The target is a bacterial DUF2442 domain-containing protein.

Target sequence: MAKATYLNDFKVHIFFNDGVEKTVDLKNYIKSKKHPFFQSLKNIDEFKKFKIHKTLIWQTGADIAPEFLHDDL

Starting antibody Fv, numbered sequentially along each chain: VH: EVQLVESGGGLVQPGGSLRLSCAASGFTFSEYGMNWVRQAPGKGLEWVGQILSKKQNYTTHYAESVKGRFTISRDDSKNSLYLQMNSLKTEDTAVYYCARFAPYRRYLEDYWGQGTTVTVSS VL: DIVMTQTPLSLSVTPGQPASISCKSSQSLVEMDGITDLNWVLQKPGQSPQRLIYELSKRDSGVPDRFSGSGSGTDFTLKISRVEAEDVGVYYCMQAVWPYTFGQGTKLEIK

Here is the predicted structure of the unmutated complex.
């Protein structure tokens, strides 16, 4: 994952290292997660604070499988 | 090397209190959520609870079996995790482990301490 | 909470022979991203627990490839292709969906 930009709501525009470029909607994914690492991310202001380390990561300890972002959304 | 060292176990009567400590080293303690897990004699592992990092406001979670009796806290300046156990019952008799779990890719590995023994007996 | 049930609770194996341990969950451990949040943990005699397998089938660093995890959304298996003396201990399945729960454990012994 080369770059990711927050758009609005739970949407993120992503540039992958293989040249794929897409917008993903993470609303349903974030809402589905029961683990405490994801609970504050249901708040947009916290969701926007993602960083990139091979995939989307948050300071809470949460991350998202890069294959899911690339292949399934 | 990551090390987690529990202390403070001992013999206590039912209804008593005990405070366990876990000293952490080899990682930036303040960035990680921490857990307590126990193992009753001859029994399996049971998750007791967790405390999250400062960035998650030190939010705590507890297993139903200990809610209202146990309190987890931490002191990041001392790299220490604590378990305050009140209103102890004989079924709280166990070895208590502190642990750093890695449920997601950011945290690569789980680490467990050596355990400290709590005996609740008349 | 998700109940984890292991079988057998005890297993005696001749060195060099395979071993298989089953674990069942009371509900699916498959998350929306297709990941199964099922771990296997080993506690060797006199030692603290250590994770062997995470996300159903991924081995932790330093875990021999004779250990393999597999399964479906509710039925899971840990296999040891050839049991060695150092493999003795109690094996737990653990779910990481939330809140964390463990199976009862399976004691592996050498006969």
């Amino acid at each position: 994952m080369a770059k990711a930009t927050y758009l609005n709501d739970f949407k993120v525009h992503i540039f992958f290292n293989d040249g794929v470029e897409k917008t993903v909607d993470l609303k349903n994914y974030i809402k589905s997660k029961k683990h405490p690492f994801f609970q504050s991310l249901k708040n947009i202001d916290e969701f926007k604070k993602f960083k990139i380390h091979k995939t989307l990561i948050w300071q809470t300890g949460a991350d998202i499988a890069p294959e899911f972002l690339h292949d399934d959304l | 090397e990551v090390q987690l060292v529990e202390s403070g176990g001992g013999l206590v009567q039912p209804g008593g209190s005990l405070r366990l400590s876990c000293a952490a080293s080899g990682f930036t303690f303040s960035e990680y959520g921490m857990n307590w897990v126990r193992q009753a004699p001859g029994k399996g592992l049971e998750w007791v609870g967790q405390i999250l990092s400062k960035k998650q406001n030190y939010t705590t979670h507890y297993a139903e079996s200990v809610k209202g009796r146990f309190t987890i806290s931490r002191d990041d300046s001392k790299n220490s995790l604590y378990l305050q156990m009140n209103s102890l019952k004989t079924e709280d008799t166990a070895v208590y482990y502190c642990a750093r779990f890695a449920p997601y890719r950011r945290y690569l590995e789980d680490y467990w301490g050596q355990g400290t023994t709590v005996t609740v007996s008349s | 909470d998700i109940v984890m049930t292991q079988t057998p609770l005890s297993l005696s194996v001749t060195p060099g022979q395979p071993a298989s341990i089953s674990c069942k969950s009371s509900q699916s451990l498959v998350e929306m991203d297709g990941i199964t949040d099922l771990n296997w943990v080993l506690q060797k005699p006199g030692q603290s627990p250590q994770r062997l397998i995470y996300e159903l089938s991924k081995r932790d660093s330093g875990v021999p490839d004779r250990f393999s995890g597999s399964g479906s959304g509710t039925d899971f298996t840990l296999k040891i292709s050839r049991v060695e003396a150092e493999d003795v201990g109690v094996y737990y399945c653990m779910q990481a969906v939330w809140p964390y729960t463990f199976g009862q454990g399976t004691k592996l012994e050498i006969k």

All structures and effects on binding described here are computed predictions, not measurements.

## Trial 1: Gly33Ala + Tyr104Phe

The heavy-chain mutant Gly33Ala + Tyr104Phe is predicted to be affinity-enhancing and becomes the baseline. In CDR-H1, Gly33 has no steady contact, whereas alanine packs against target Phe37. In CDR-H3, Phe104 sheds the tyrosine hydroxyl but still lies against target His35, Phe37 and Phe38. Heavy-chain Arg105 stops packing against target Asp63. More nonpolar surface plausibly suits this aromatic patch, though neither mutation can be credited alone.

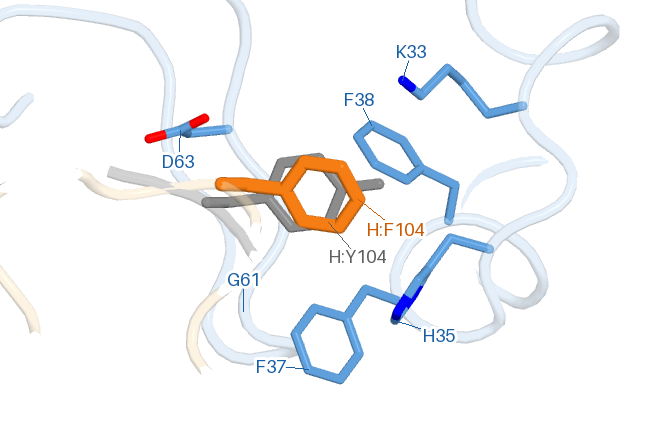
Heavy-chain Tyr104Phe near target His35, Phe37 and Phe38, with the old side chain gray, the new one orange and target residues blue. Only one of the repeated predictions is pictured each time, with dashes for its possible hydrogen bonds; the discussion ignores those that don't recur across predictions.

## Trial 2: Asp33Trp

The light-chain Asp33Trp variant is predicted to bind far less strongly than the baseline. Asp33, in CDR-L1, hydrogen-bonds to target Tyr29 and rests against both Tyr29 and Phe68. The variant cannot be placed reliably on the target. A bulky indole probably fits poorly here and cannot accept a hydrogen bond as the carboxylate does. Aspartate stays.

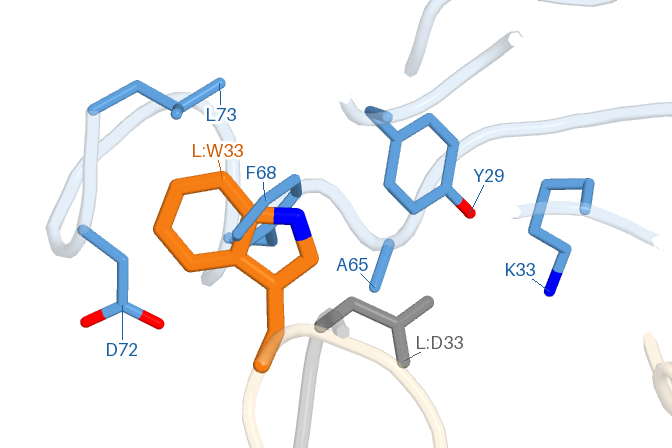
Light-chain Asp33Trp, overlaid on the earlier pose, near target Tyr29, Lys33 and Phe68.

## Trial 3: Arg105Trp

The computed outcome of heavy-chain Arg105Trp is a large loss in target engagement. In the baseline, this CDR-H3 arginine hydrogen-bonds to the backbone of target Trp58 and touches Gly61. Tryptophan instead meets target Lys54, Thr55, Ala65 and Pro66, with a backbone hydrogen bond to Asp63, while heavy-chain Phe104 reaches target Ala62. The new packing apparently cannot replace a flexible, positively charged side chain, and arginine is kept.

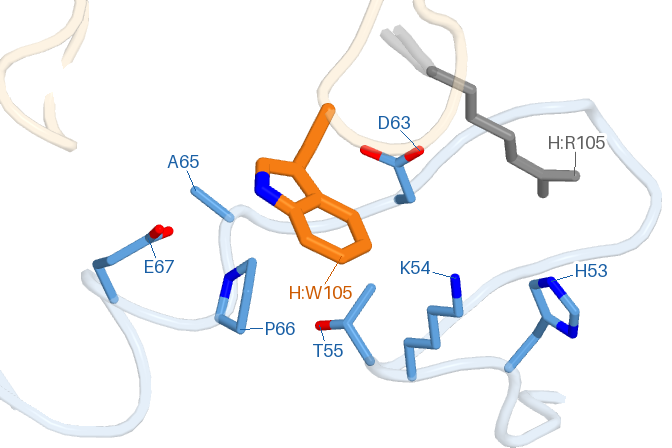
Heavy-chain Arg105Trp near target Lys54, Thr55, Asp63, Ala65 and Pro66.

## Trial 4: Glu31Asp

The predicted effect of light-chain Glu31Asp on binding is negative, so glutamate remains. Both acids form a salt bridge from CDR-L1 to target Lys33, and aspartate also packs against that lysine. The shorter side chain may hold the charge less favorably, but the contacts themselves do not explain the loss.

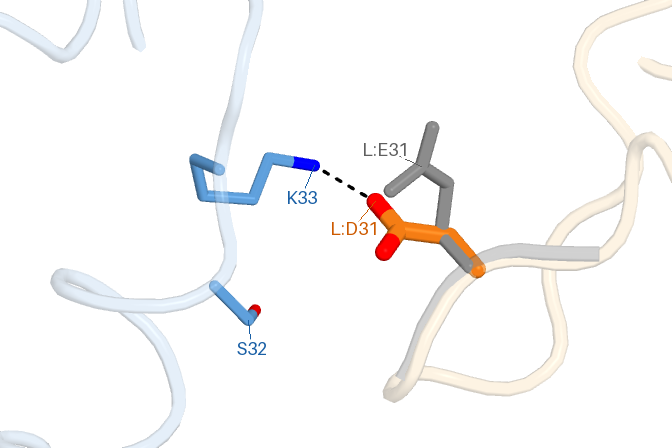
Light-chain Glu31Asp beside target Ser32 and Lys33.

## Trial 5: Met32Thr + Tyr100Ile

What light-chain Met32Thr + Tyr100Ile produces is much weaker predicted binding, and neither mutation is kept. Met32, in CDR-L1, lies along target Asn28, Tyr29 and Ser32. Tyr100, in CDR-L3, packs against target His35 and hydrogen-bonds to it. No dependable arrangement emerges for the variant. Both replacements are shorter and β-branched, so either could fall short of its partners.

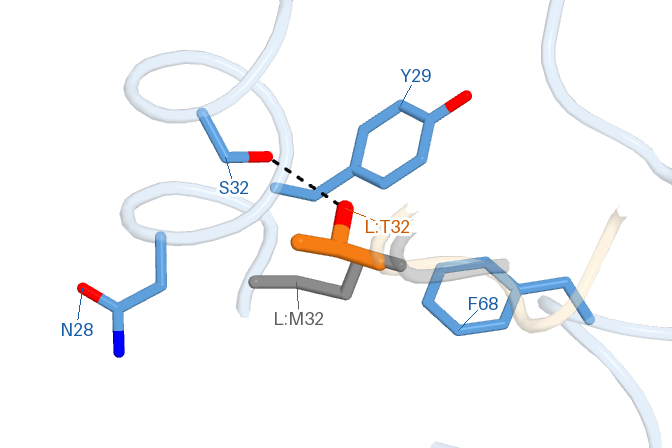
Light-chain Met32Thr near target Asn28, Tyr29 and Ser32.

## Trial 6: Trp98Leu

The light-chain mutant Trp98Leu is classed as strongly affinity-reducing in the prediction and is dropped. Trp98, in CDR-L3, spreads across target Lys34, His35 and Pro36. With leucine, the antibody's placement becomes uncertain. Leucine is still hydrophobic, which suggests that this stretch favors the broad, flat face of the indole.

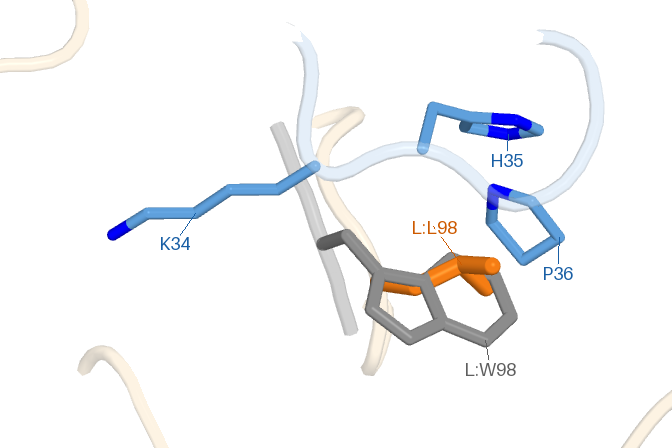
Light-chain Trp98Leu, overlaid on the earlier pose, beside target Lys34, His35 and Pro36.

## Trial 7: Met32Gln + Trp98Asp

The light-chain Met32Gln + Trp98Asp variant is expected to bind much less strongly than the baseline, which stands. Glutamine puts a polar amide where methionine meets the target helix around Tyr29, and aspartate puts a small charged group where the indole covers target Lys34 to Pro36. The modelled complex is too uncertain to supply new contacts. Lost packing at either site could be responsible.

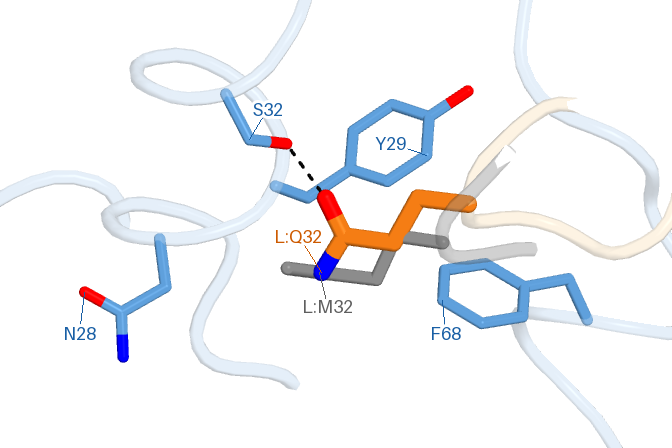
Light-chain Met32Gln near target Asn28, Tyr29 and Ser32.

## Trial 8: Trp98Ile

For target engagement, the predicted outcome of light-chain Trp98Ile is a large loss. As with leucine, no reliable binding geometry emerges. Two differently branched aliphatic residues now fare alike, strengthening the inference that covering target Lys34, His35 and Pro36 takes more than hydrophobicity. Tryptophan is retained.

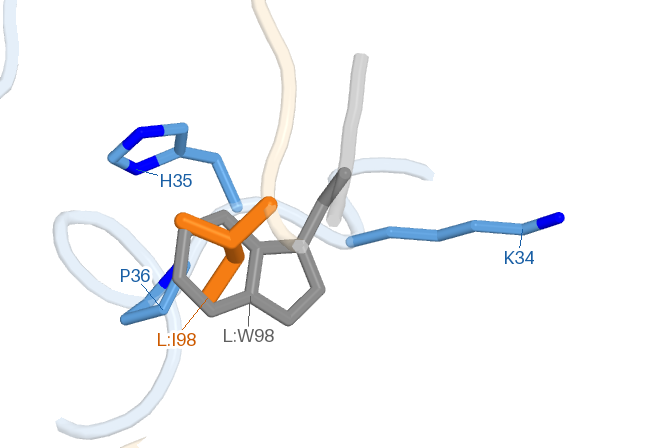
Light-chain Trp98Ile, overlaid on the earlier pose, beside target Lys34, His35 and Pro36.

## Trial 9: Tyr100Phe

The effect of light-chain Tyr100Phe on modelled binding is negative, and tyrosine stays. Phenylalanine preserves the packing against target His35 but loses the hydrogen bond. Because only the hydroxyl is removed, that bond is the likely cause. Compare heavy-chain position 104, where the tyrosine has only packing contacts and phenylalanine keeps them all.

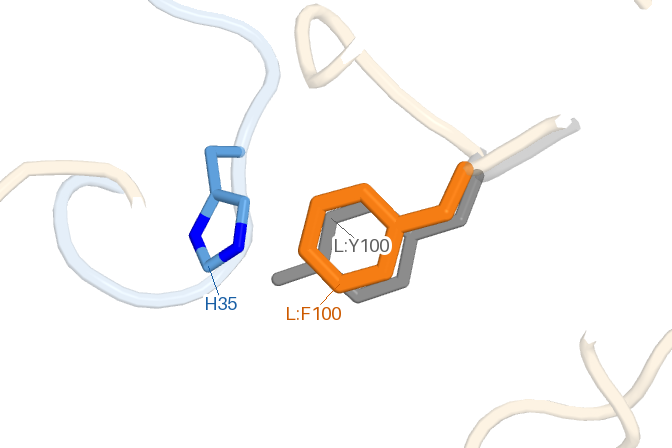
Light-chain Tyr100Phe beside target His35.

## Trial 10: Lys55Ala + Trp98Asp

Heavy-chain Lys55Ala + light-chain Trp98Asp produces weaker predicted binding, so the pair is set aside. In CDR-H2, Ala55 still touches target Gln59 but loses lysine's hydrogen bond to it. Asp98 keeps contact with target Lys34 and gives up His35 and Pro36. Elsewhere, heavy-chain Gln50 and light-chain Pro99 now meet target Pro36, and light-chain Val97 forms a backbone-to-backbone hydrogen bond with target His35. Earlier trials cast suspicion on the missing tryptophan, but this pair cannot separate the two effects.

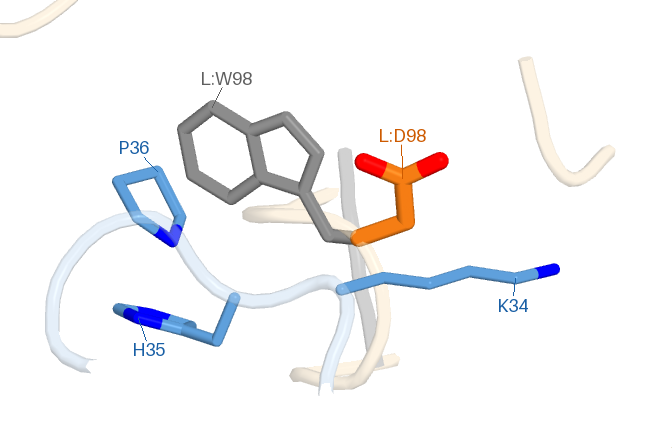
Light-chain Trp98Asp beside target Lys34, His35 and Pro36.

## Trial 11: Arg105Asn + Tyr100Gly

The mutant combining heavy-chain Arg105Asn + light-chain Tyr100Gly is computed to be strongly affinity-reducing and is discarded. Asn105 trades arginine's contacts with target Trp58 and Gly61 for a backbone hydrogen bond to Asp63, while Gly100 has no lasting contact. The antibody shifts: heavy-chain Pro103 and Phe104 leave target His35, heavy-chain Phe101 meets target His35 and Phe37, and Phe104 reaches target Ile57. Disturbed packing around His35 may explain the loss, with each mutation's share unknown.

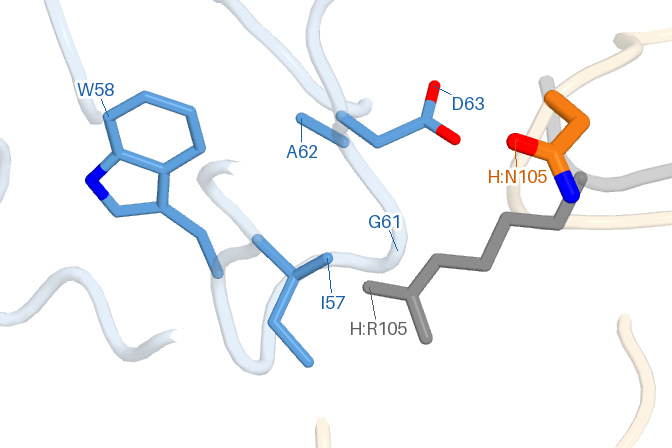
Heavy-chain Arg105Asn near target Trp58, Gly61 and Asp63.

## Trial 12: Leu52Ile + Trp98Thr

With heavy-chain Leu52Ile + light-chain Trp98Thr, the variant is predicted to bind far less strongly than the baseline, which is unchanged. Leu52, in CDR-H2, rests on target Pro36 and Phe37, sharing the proline with light-chain Trp98. The variant has no trustworthy placement. Removing the indole could account for this alone, so little can be inferred about isoleucine.

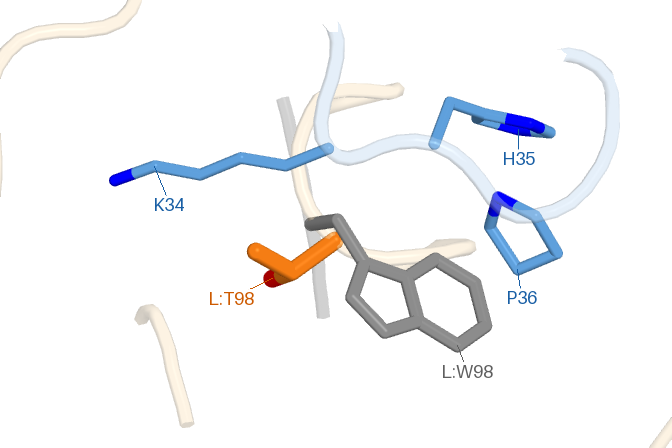
Light-chain Trp98Thr beside target Lys34, His35 and Pro36.

## Trial 13: Met32Asn

The modelled outcome of light-chain Met32Asn for engagement is a loss. Asparagine hydrogen-bonds to target Ser32 but gives up methionine's packing along Asn28, Tyr29 and Ser32. Neighboring light-chain Asp33 gains a salt bridge to target Lys33. These polar gains seem not to repay the lost packing, perhaps because polar groups must shed water before they pair. Methionine remains.

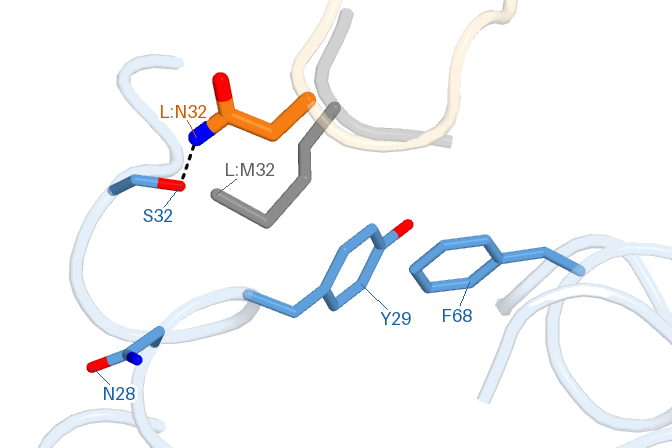
Light-chain Met32Asn near target Asn28, Tyr29 and Ser32.

## Trial 14: Lys55Ala

The predicted effect of heavy-chain Lys55Ala on binding is positive, and this variant becomes the baseline. Alanine stays against target Gln59 without lysine's hydrogen bond. That bond may be worth less than the cost of immobilizing a long, charged side chain. The result also points to light-chain Trp98Asp as the harmful mutation in trial 10.

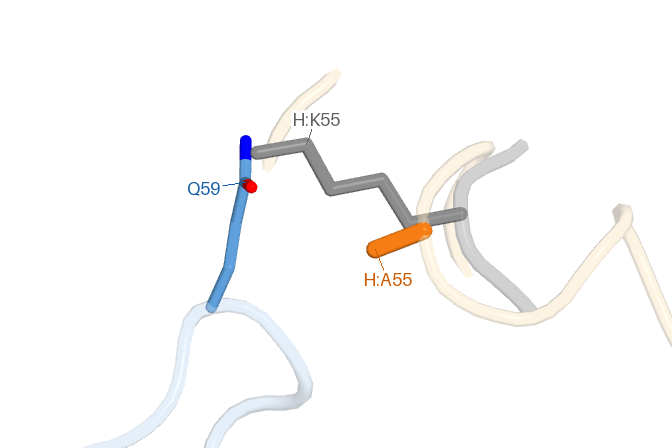
Heavy-chain Lys55Ala beside target Gln59.

## Trial 15: Asp37Tyr

What light-chain Asp37Tyr produces is much tighter predicted binding, and the mutation joins the baseline. Asp37, in CDR-L1, makes no consistent contact, whereas the longer tyrosine hydrogen-bonds to target Lys33. Light-chain Asp33 gains a salt bridge to the same lysine, and heavy-chain Arg106 gains packing against target Asp63. With light-chain Glu31 already engaged, tyrosine plausibly completes a polar cradle for Lys33, its reach mattering more than aspartate's charge.

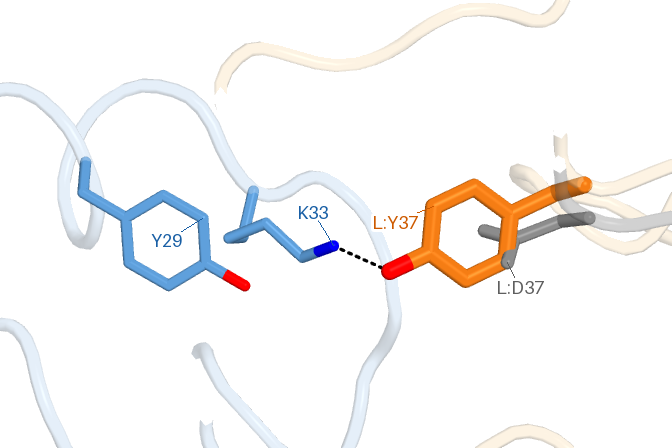
Light-chain Asp37Tyr near target Tyr29 and Lys33.

## Trial 16: Ala55Leu

The heavy-chain mutant Ala55Leu is predicted to be strongly affinity-reducing, so alanine stays. Leucine keeps the contact with target Gln59 and adds Thr60, so the contacts offer no clear explanation. Since alanine outperforms both lysine and leucine, this part of CDR-H2 may accommodate a small side chain best.

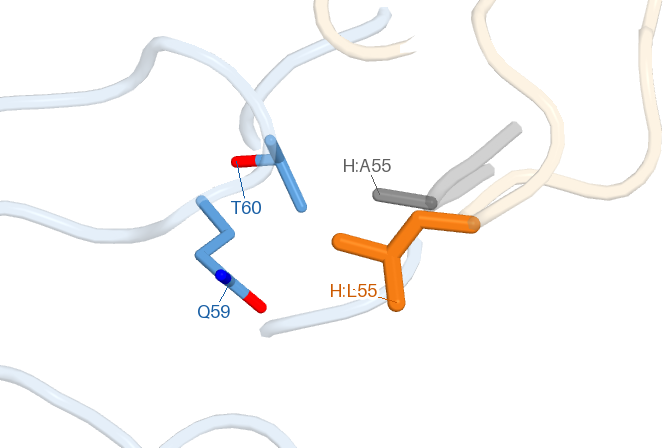
Heavy-chain Ala55Leu beside target Gln59 and Thr60.

## Trial 17: Arg106Met

The heavy-chain Arg106Met variant is expected to bind less strongly than the baseline and is not kept. Arg106, in CDR-H3, packs against target Ile57 and Asp63, hydrogen-bonds to the Trp58 backbone, and uses its own backbone to bond to Asp63. Methionine only grazes Asp63. It lacks the guanidinium group's charge and hydrogen-bond donors, which probably anchor arginine on this target loop.

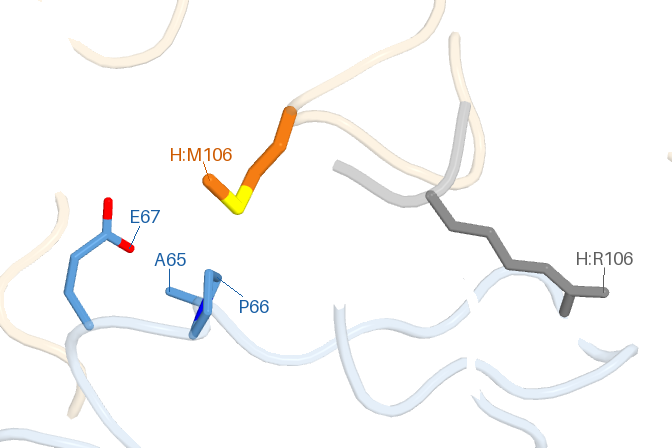
Heavy-chain Arg106Met, with the earlier binder overlaid on the new pose, near target Ala65, Pro66 and Glu67.

## The resulting design

The best design is that of trial 15, carrying heavy-chain Gly33Ala + Lys55Ala + Tyr104Phe and light-chain Asp37Tyr. Its predicted binding is far better than that of the starting antibody, and its interface is modelled with confidence.

Final sequence: VH: EVQLVESGGGLVQPGGSLRLSCAASGFTFSEYAMNWVRQAPGKGLEWVGQILSKAQNYTTHYAESVKGRFTISRDDSKNSLYLQMNSLKTEDTAVYYCARFAPFRRYLEDYWGQGTTVTVSS VL: DIVMTQTPLSLSVTPGQPASISCKSSQSLVEMDGITYLNWVLQKPGQSPQRLIYELSKRDSGVPDRFSGSGSGTDFTLKISRVEAEDVGVYYCMQAVWPYTFGQGTKLEIK

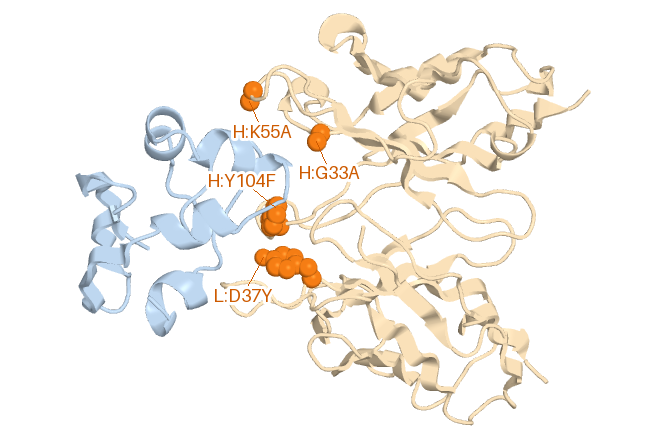
The final complex, with the target pale blue, the binder pale orange and side chains that differ from the start as orange spheres.

## What the target wants

Around target Lys34 to Phe38, the predictions favor broad aromatic and nonpolar packing. Light-chain Trp98 supplies a ring system, and every variant lacking it fares worse. Light-chain Tyr100 does best with its hydroxyl available to target His35. Heavy-chain Ala33, Leu52, Pro103 and Phe104 gather around target Phe37, although Ala33 and Phe104 are supported only as a pair.

Around target Tyr29 and Lys33, the predictions favor light-chain Met32 for packing and light-chain Glu31, Asp33 and Tyr37 as polar partners of suitable length. Along target Ile57 to Glu67, they favor arginines at heavy-chain positions 105 and 106, with a small alanine at heavy-chain position 55.

The changes to avoid are bulk at heavy-chain position 55 or light-chain position 33, shorter side chains at light-chain positions 31, 32 and 98, and hydrophobic replacements for either arginine. Added contacts alone are a poor guide, since several variants gain them and still lose predicted affinity.